Mutations in an antibody Fv against an archaeal histone domain protein

The target was an archaeal protein annotated as transcription factor CBF/NF-Y/archaeal histone domain-containing protein.

Target sequence: MPEIILSSQAERILREKGAKRVSKKGAKMFALAIQDFGSGIADFVVFIAKQAKKKTILKKDVESVVAQIEKKKQRFGLN

Starting Fv, with VH and VL each numbered sequentially: VH: QVQLVQSGAEVRKPGASVKVSCKASGDGFSIHNLSWVRQAPGQGLEWMGGILPALGLTNYAQAFQGRVTITANESTSTAYMELSSLRSEDTAIYYCARRGFGKSELLYWGAGTLVTVSS VL: DIQMTQSPSTLSASIGDRVTITCRASEGIKDDLAWYQQKPGKAPKLLIYKASTLQSGAPSRFSGSGSGTDFTLTISSLQPDDFATYYCQQDLPYPYTFGGGTKLEIK

Modelled complex:
Amino acid sequence: MPEIILSSQAERILREKGAKRVSKKGAKMFALAIQDFGSGIADFVVFIAKQAKKKTILKKDVESVVAQIEKKKQRFGLN
Amino acid sequence: QVQLVQSGAEVRKPGASVKVSCKASGDGFSIHNLSWVRQAPGQGLEWMGGILPALGLTNYAQAFQGRVTITANESTSTAYMELSSLRSEDTAIYYCARRGFGKSELLYWGAGTLVTVSS
Amino acid sequence: DIQMTQSPSTLSASIGDRVTITCRASEGIKDDLAWYQQKPGKAPKLLIYKASTLQSGAPSRFSGSGSGTDFTLTISSLQPDDFATYYCQQDLPYPYTFGGGTKLEIK
């Protein structure tokens, strides 16, 4: 699977969250997990733009997906 | 090793609704896109829509927009597809199917749920 | 929506034959094409992904080729277990779309 999200950037996220040591394999696996989850979200973003017959993903297309996520806020901590 | 177990066959009259369930075993239910695909008797496969359960994101194919609702319950690892305003043309086997890690194609399939719409 | 045109719709062949099934996309989909095998009463089963990569557990007599709009599934030496219906599917954008299927029958 090609690396789209760089292992070094994935490592930076882990360190910002308090990781003291990150193995090369750990950083690579985290990068792949982020990439896989992001790819799943991208399916919905691209679909919204396609339904509007657009060839360019605009900020508002991504914001539409974020708005759907916010409608489900009770699953992400409104409790 | 993901298994998708679907609810049993349903019979409905035209105009009614049906709700089919798909219970996943194994890891990853909430973070992987899951699709519903149907197959009318003697016909091919038709994608109906998908869901990313953790974020509540849904998309529906144009043919089903307004009649289909796809939901998920993360605590039970169960996805649902509800189809309303049923017509005889909606008689089909309804499959749930899920992508695998690092793949976009449908790797895991349920055994299907026959929905029969007749007077 | 991307239309997938599959041919032939029915194919009769004998055990041991080399079999070729084709699939054409209405617009370029790069190599984002999957092939599924479906037996009567069963769910489809992923056979090939990314046009040419054999899914784990699939027999090596199956191969896929093509990119862009034209794709081919080949069975090098047909076996009894291979009589089924085969579907191509593009998985580049939603909505996912499938070919009409090729029913492979014993001659």

All structures and binding effects described here were computed, and none should be taken as an experimental result.

The first mutant, VL Y94F, left predicted binding essentially unchanged. The tyrosine in CDR-L3 had rested against target D43, F44 and F47. Phenylalanine kept D43 and F47, lost F44 and made a backbone hydrogen bond to target K50. Elsewhere, the VH A54 backbone bonded to target K72, while VH N33 stopped packing against target G40. The hydroxyl seemed dispensable, and the starting design remained the running best.

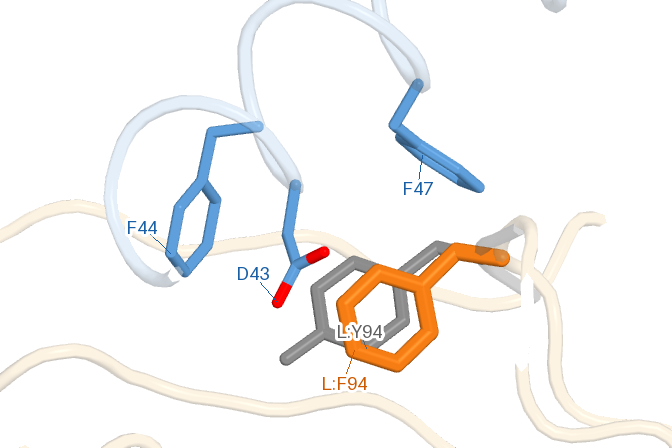
VL Y94F beside target D43, F44 and F47, with the old side chain in gray, the new one in orange and target residues in blue. Dashes in these pictures mark polar contacts in a single prediction; some don't hold up in repeat predictions, and the text doesn't count them.

With VH N59D, predicted binding was also about the same. Both asparagine and aspartate lay against target F44 and F47 from this CDR-H2 position. They are similar in shape, and the added charge found no partner. The mutation was not kept.

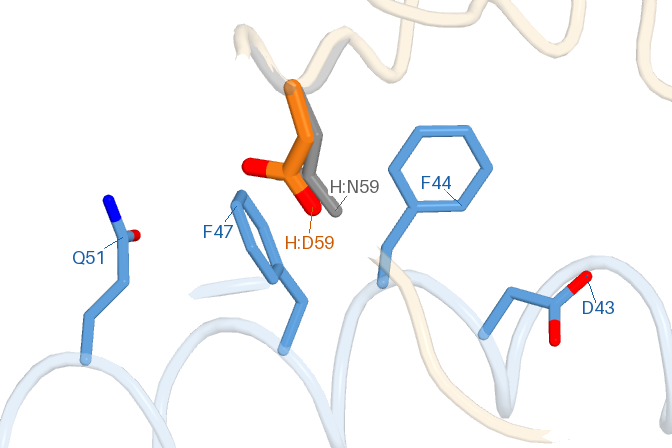
VH N59D with target D43, F44, F47 and Q51.

VH G100P made no appreciable difference to predicted binding and was set aside. The glycine in CDR-H3 only grazed target D36, as did the proline. The loop apparently tolerated a more restricted backbone here without gaining from it.

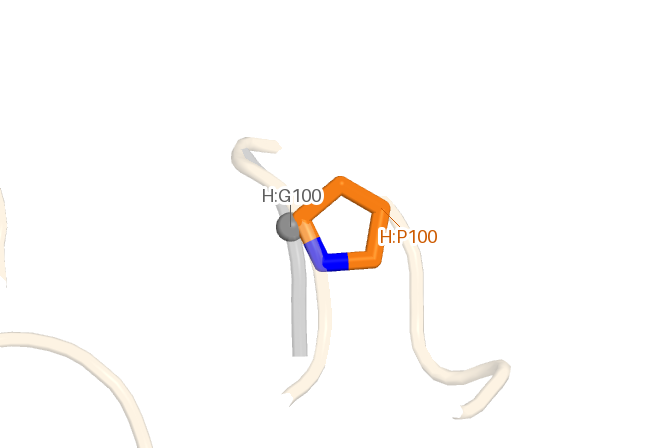
VH G100P, with no target residue near enough to be drawn.

VH L57H reduced predicted binding. The leucine in CDR-H2 had occupied a largely hydrophobic patch formed by target I41, F44, V65, Q68 and I69. The mutant could not be placed on the target with confidence, so its contacts were unknown. A flat, polar imidazole was plausibly a poor substitute for a branched aliphatic side chain, and leucine stayed.

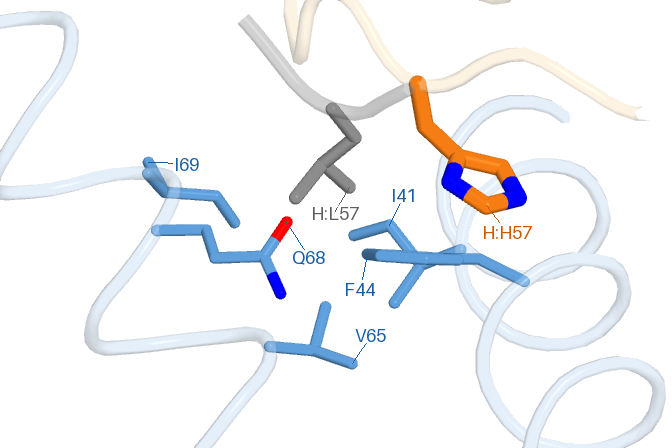
VH L57H with target I41, F44, V65, Q68 and I69.

Predicted binding held steady with VL Y94M. Methionine preserved the tyrosine's packing against target D43 and F47 but lost F44, as phenylalanine had. This suggested that neither an aromatic ring nor the F44 contact was essential here. The starting design was still the running best.

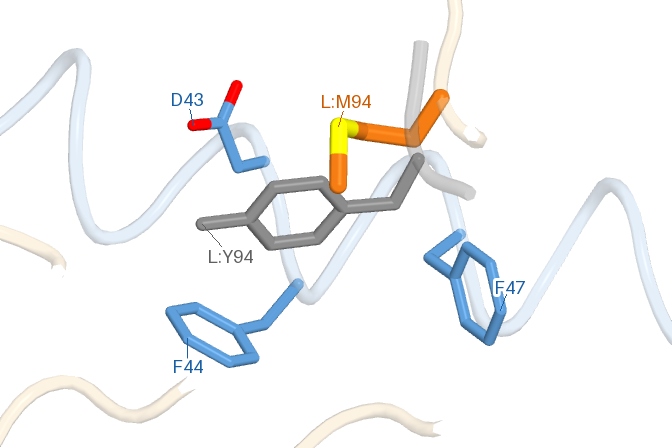
VL Y94M with target D43, F44 and F47.

VH G102L improved predicted binding. Glycine at this CDR-H3 position had offered only a backbone hydrogen bond to target D36. Leucine retained that bond and added packing against target M1, L32, Q35 and D36, while VL P95 picked up a contact with target K50. The likely benefit was that a nonpolar side chain now covered surface that glycine could not reach. This mutant became the running best.

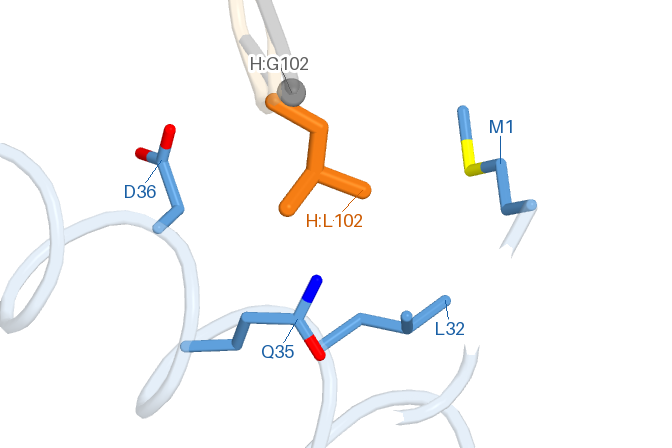
VH G102L with target M1, L32, Q35 and D36.

On that background, VH R99K left predicted binding much as it was. The CDR-H3 arginine had formed a salt bridge with target D36 and a hydrogen bond to its backbone. Lysine kept only the salt bridge, and the contact between VL P95 and target K50 disappeared. A positive charge of either kind seemed sufficient, and arginine was retained.

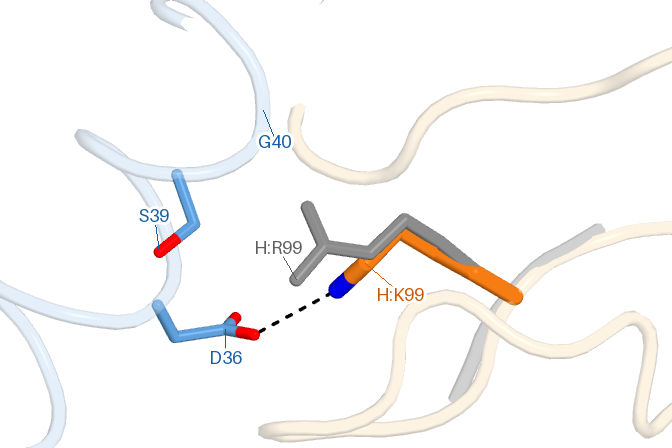
VH R99K with target D36, S39 and G40.

Predicted binding was reduced by VH F101L. The phenylalanine in CDR-H3 had lain across target M29, L32, A33 and D36, and the leucine mutant gave no reliable model of the complex. Hydrophobicity alone was apparently not enough, perhaps because the broad ring was needed to cover this stretch of helix. Phenylalanine stayed.

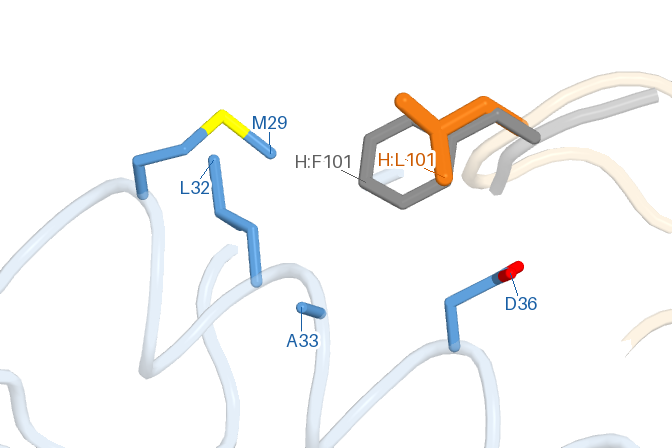
VH F101L with target M29, L32, A33 and D36.

For VH T58L, predicted binding was effectively unchanged. Threonine and leucine both made only glancing contact with target F44 and Q68, so the extra nonpolar bulk in CDR-H2 probably had little to bury against. A new hydrogen bond from VH R99 to target S39 brought no evident benefit, and the mutation was dropped.

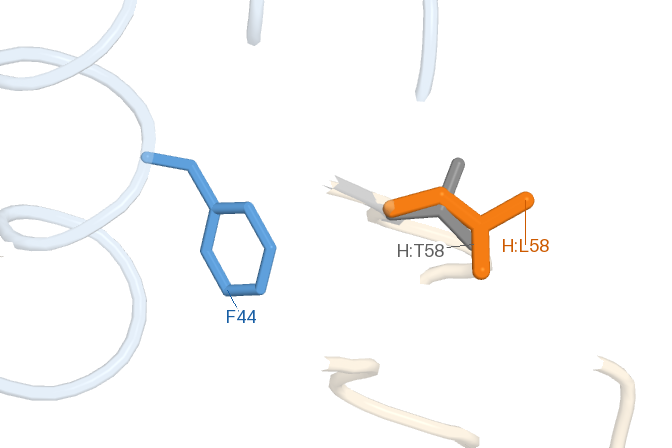
VH T58L with target F44.

VH N59G gave improved predicted binding. Asparagine had packed against target F44 and F47, whereas glycine scarcely reached them. The gains appeared in the framework: VH W47 now packed against target F47, and the VH Y60 backbone hydrogen-bonded to target Q51. VL P95 lost its contact with target K50. Removing the side chain may have let the framework approach the helix, which the asparagine-sized aspartate would not have allowed. The running best now carried VH G102L+N59G.

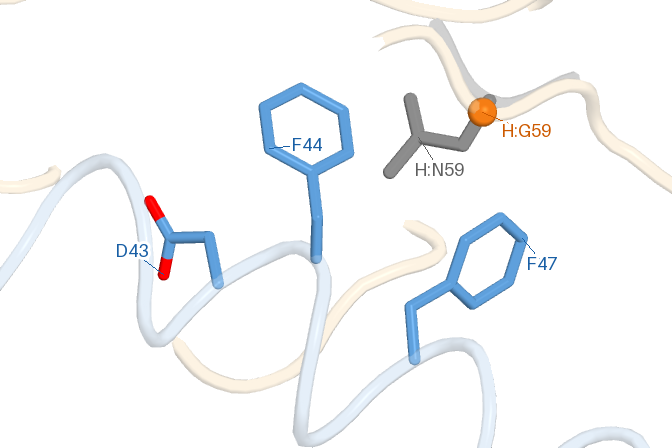
VH N59G with target D43, F44 and F47.

VH L55F reduced predicted binding and was not kept. The CDR-H2 leucine had touched target F37, I41 and I69, but phenylalanine held only I41 and I69. Nearby VH L52 also lost target F37, although it gained target G40. The larger, rigid ring may have disturbed the way the loop sat against F37.

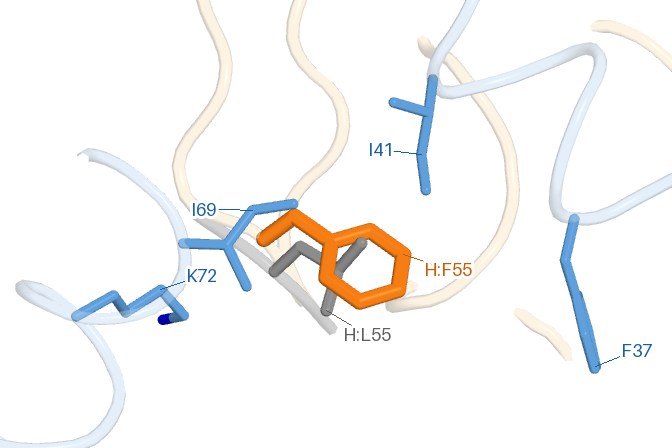
VH L55F with target F37, I41, I69 and K72.

Predicted binding improved with VH L55T. Threonine reached target F37, I41 and I69 just as leucine had, and VH L52 added target G40 without giving up F37. The shorter side chain may have let the loop settle closer, although the contacts changed too little to establish this. VH G102L+N59G+L55T became the running best.

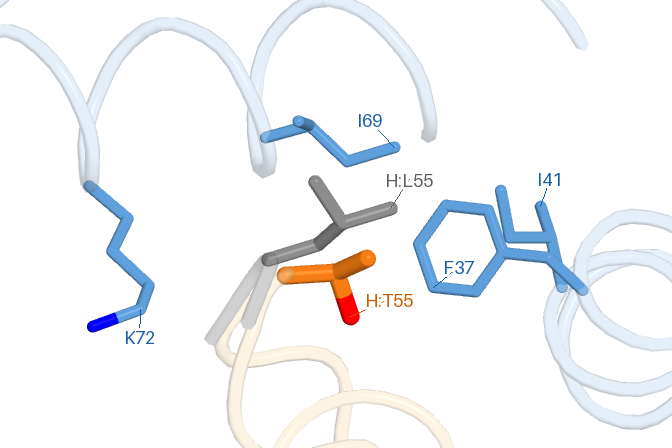
VH L55T with target F37, I41, I69 and K72.

VH L57W sharply reduced predicted binding. Tryptophan kept the leucine's contacts with target F44, V65 and Q68, added I48 and S64, and made a backbone hydrogen bond to Q68, but it lost I41 and I69. VH T55 also came away from target F37 and I41, and VH L52 from target G40. The indole was probably too large for the leucine's site and displaced its neighbors, a cost the new contacts did not repay. Leucine was retained.

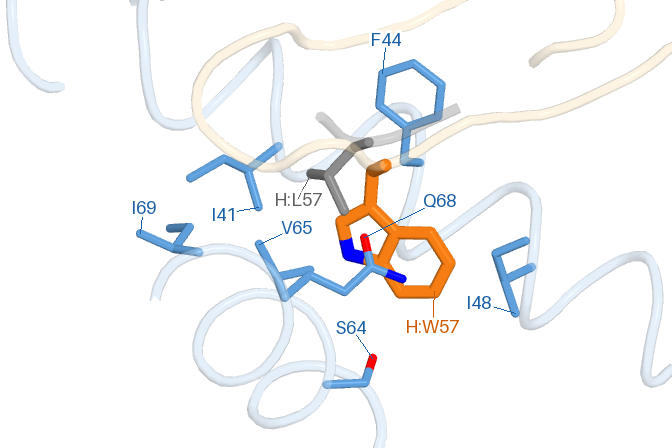
VH L57W with target I41, F44, I48, S64, V65, Q68 and I69.

With VH T55V, predicted binding was reduced, so threonine stayed. Valine kept target F37 and I69 but lost I41. The two side chains are nearly the same size, so smallness alone could not account for threonine's advantage. Its hydroxyl may have mattered, but no hydrogen bond from it to the target was seen.

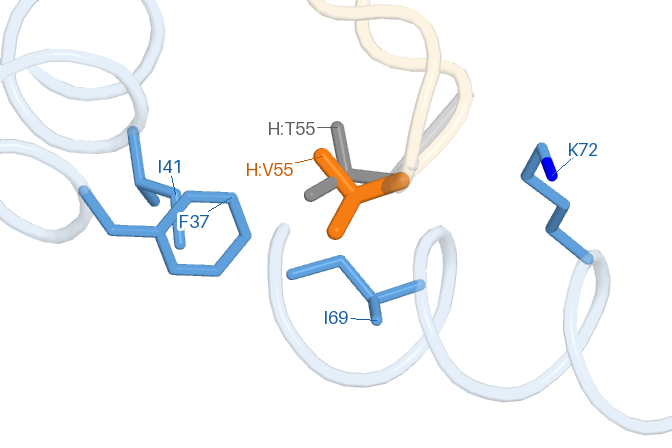
VH T55V with target F37, I41, I69 and K72.

VH T55D caused a large reduction in predicted binding and was discarded. Aspartate kept only target I69, losing F37 and I41, and VH I31, L52 and A54 all lost their packing against target F37. A carboxylate is costly to strip of water beside nonpolar residues, which may explain why the disruption spread beyond the mutated position.

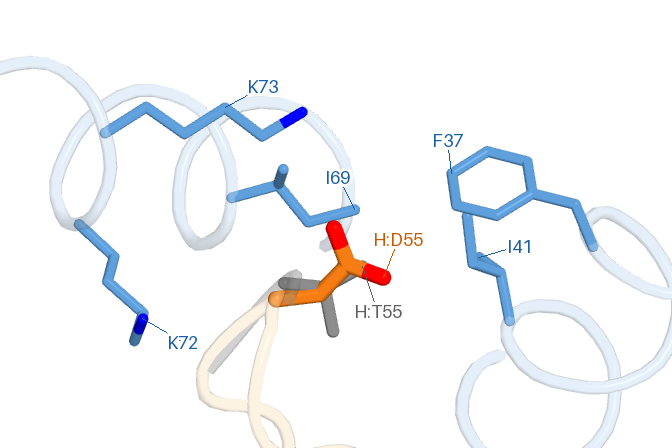
VH T55D with target F37, I41, I69, K72 and K73.

The best design overall was VH G102L+N59G+L55T. Its predicted binding was greatly improved over the starting design, and its interface was modelled with confidence.

Final Fv: VH: QVQLVQSGAEVRKPGASVKVSCKASGDGFSIHNLSWVRQAPGQGLEWMGGILPATGLTGYAQAFQGRVTITANESTSTAYMELSSLRSEDTAIYYCARRGFLKSELLYWGAGTLVTVSS VL: DIQMTQSPSTLSASIGDRVTITCRASEGIKDDLAWYQQKPGKAPKLLIYKASTLQSGAPSRFSGSGSGTDFTLTISSLQPDDFATYYCQQDLPYPYTFGGGTKLEIK

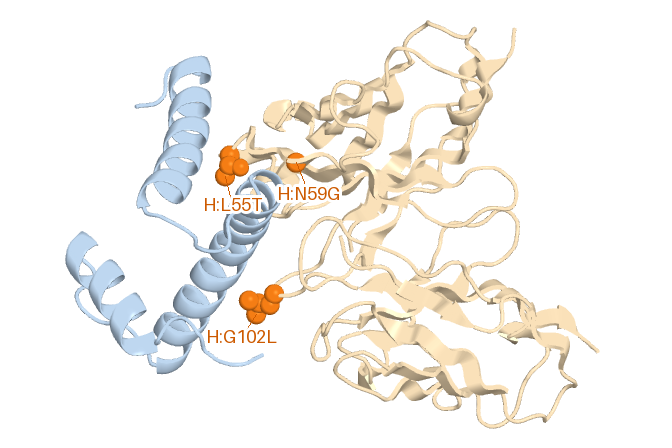
The whole final complex, with the target in pale blue, the Fv in pale orange and side chains that differ from the start as orange spheres.

Taken together, the predictions favored a close fit to the target's hydrophobic helical surface, supplied mainly by VH. Target F37, I41, F44, V65 and I69 were covered by VH I31, L52, A54, T55 and L57. Leucine was preferred at VH 57 and threonine at VH 55, where every mutation that gave up F37 or I41 reduced predicted binding. Around target L32, the predictions favored an aromatic ring at VH 101 and leucine over glycine at VH 102. Near target F47 they favored glycine at VH 59, apparently to make room for VH W47.

The polar contacts centered on target D36, which paired with arginine or lysine at VH 99 and hydrogen-bonded to VH H32 and the VH 102 backbone. VH N33 bonded to target D43 and the G40 backbone, and VH E74 formed a salt bridge with target K72, though neither Fv residue was varied. VL 94, VH 58 and VH 100 tolerated the mutations tried without benefit. The predictions argued against histidine or tryptophan at VH 57, leucine at VH 101, and phenylalanine, valine or especially a negative charge at VH 55.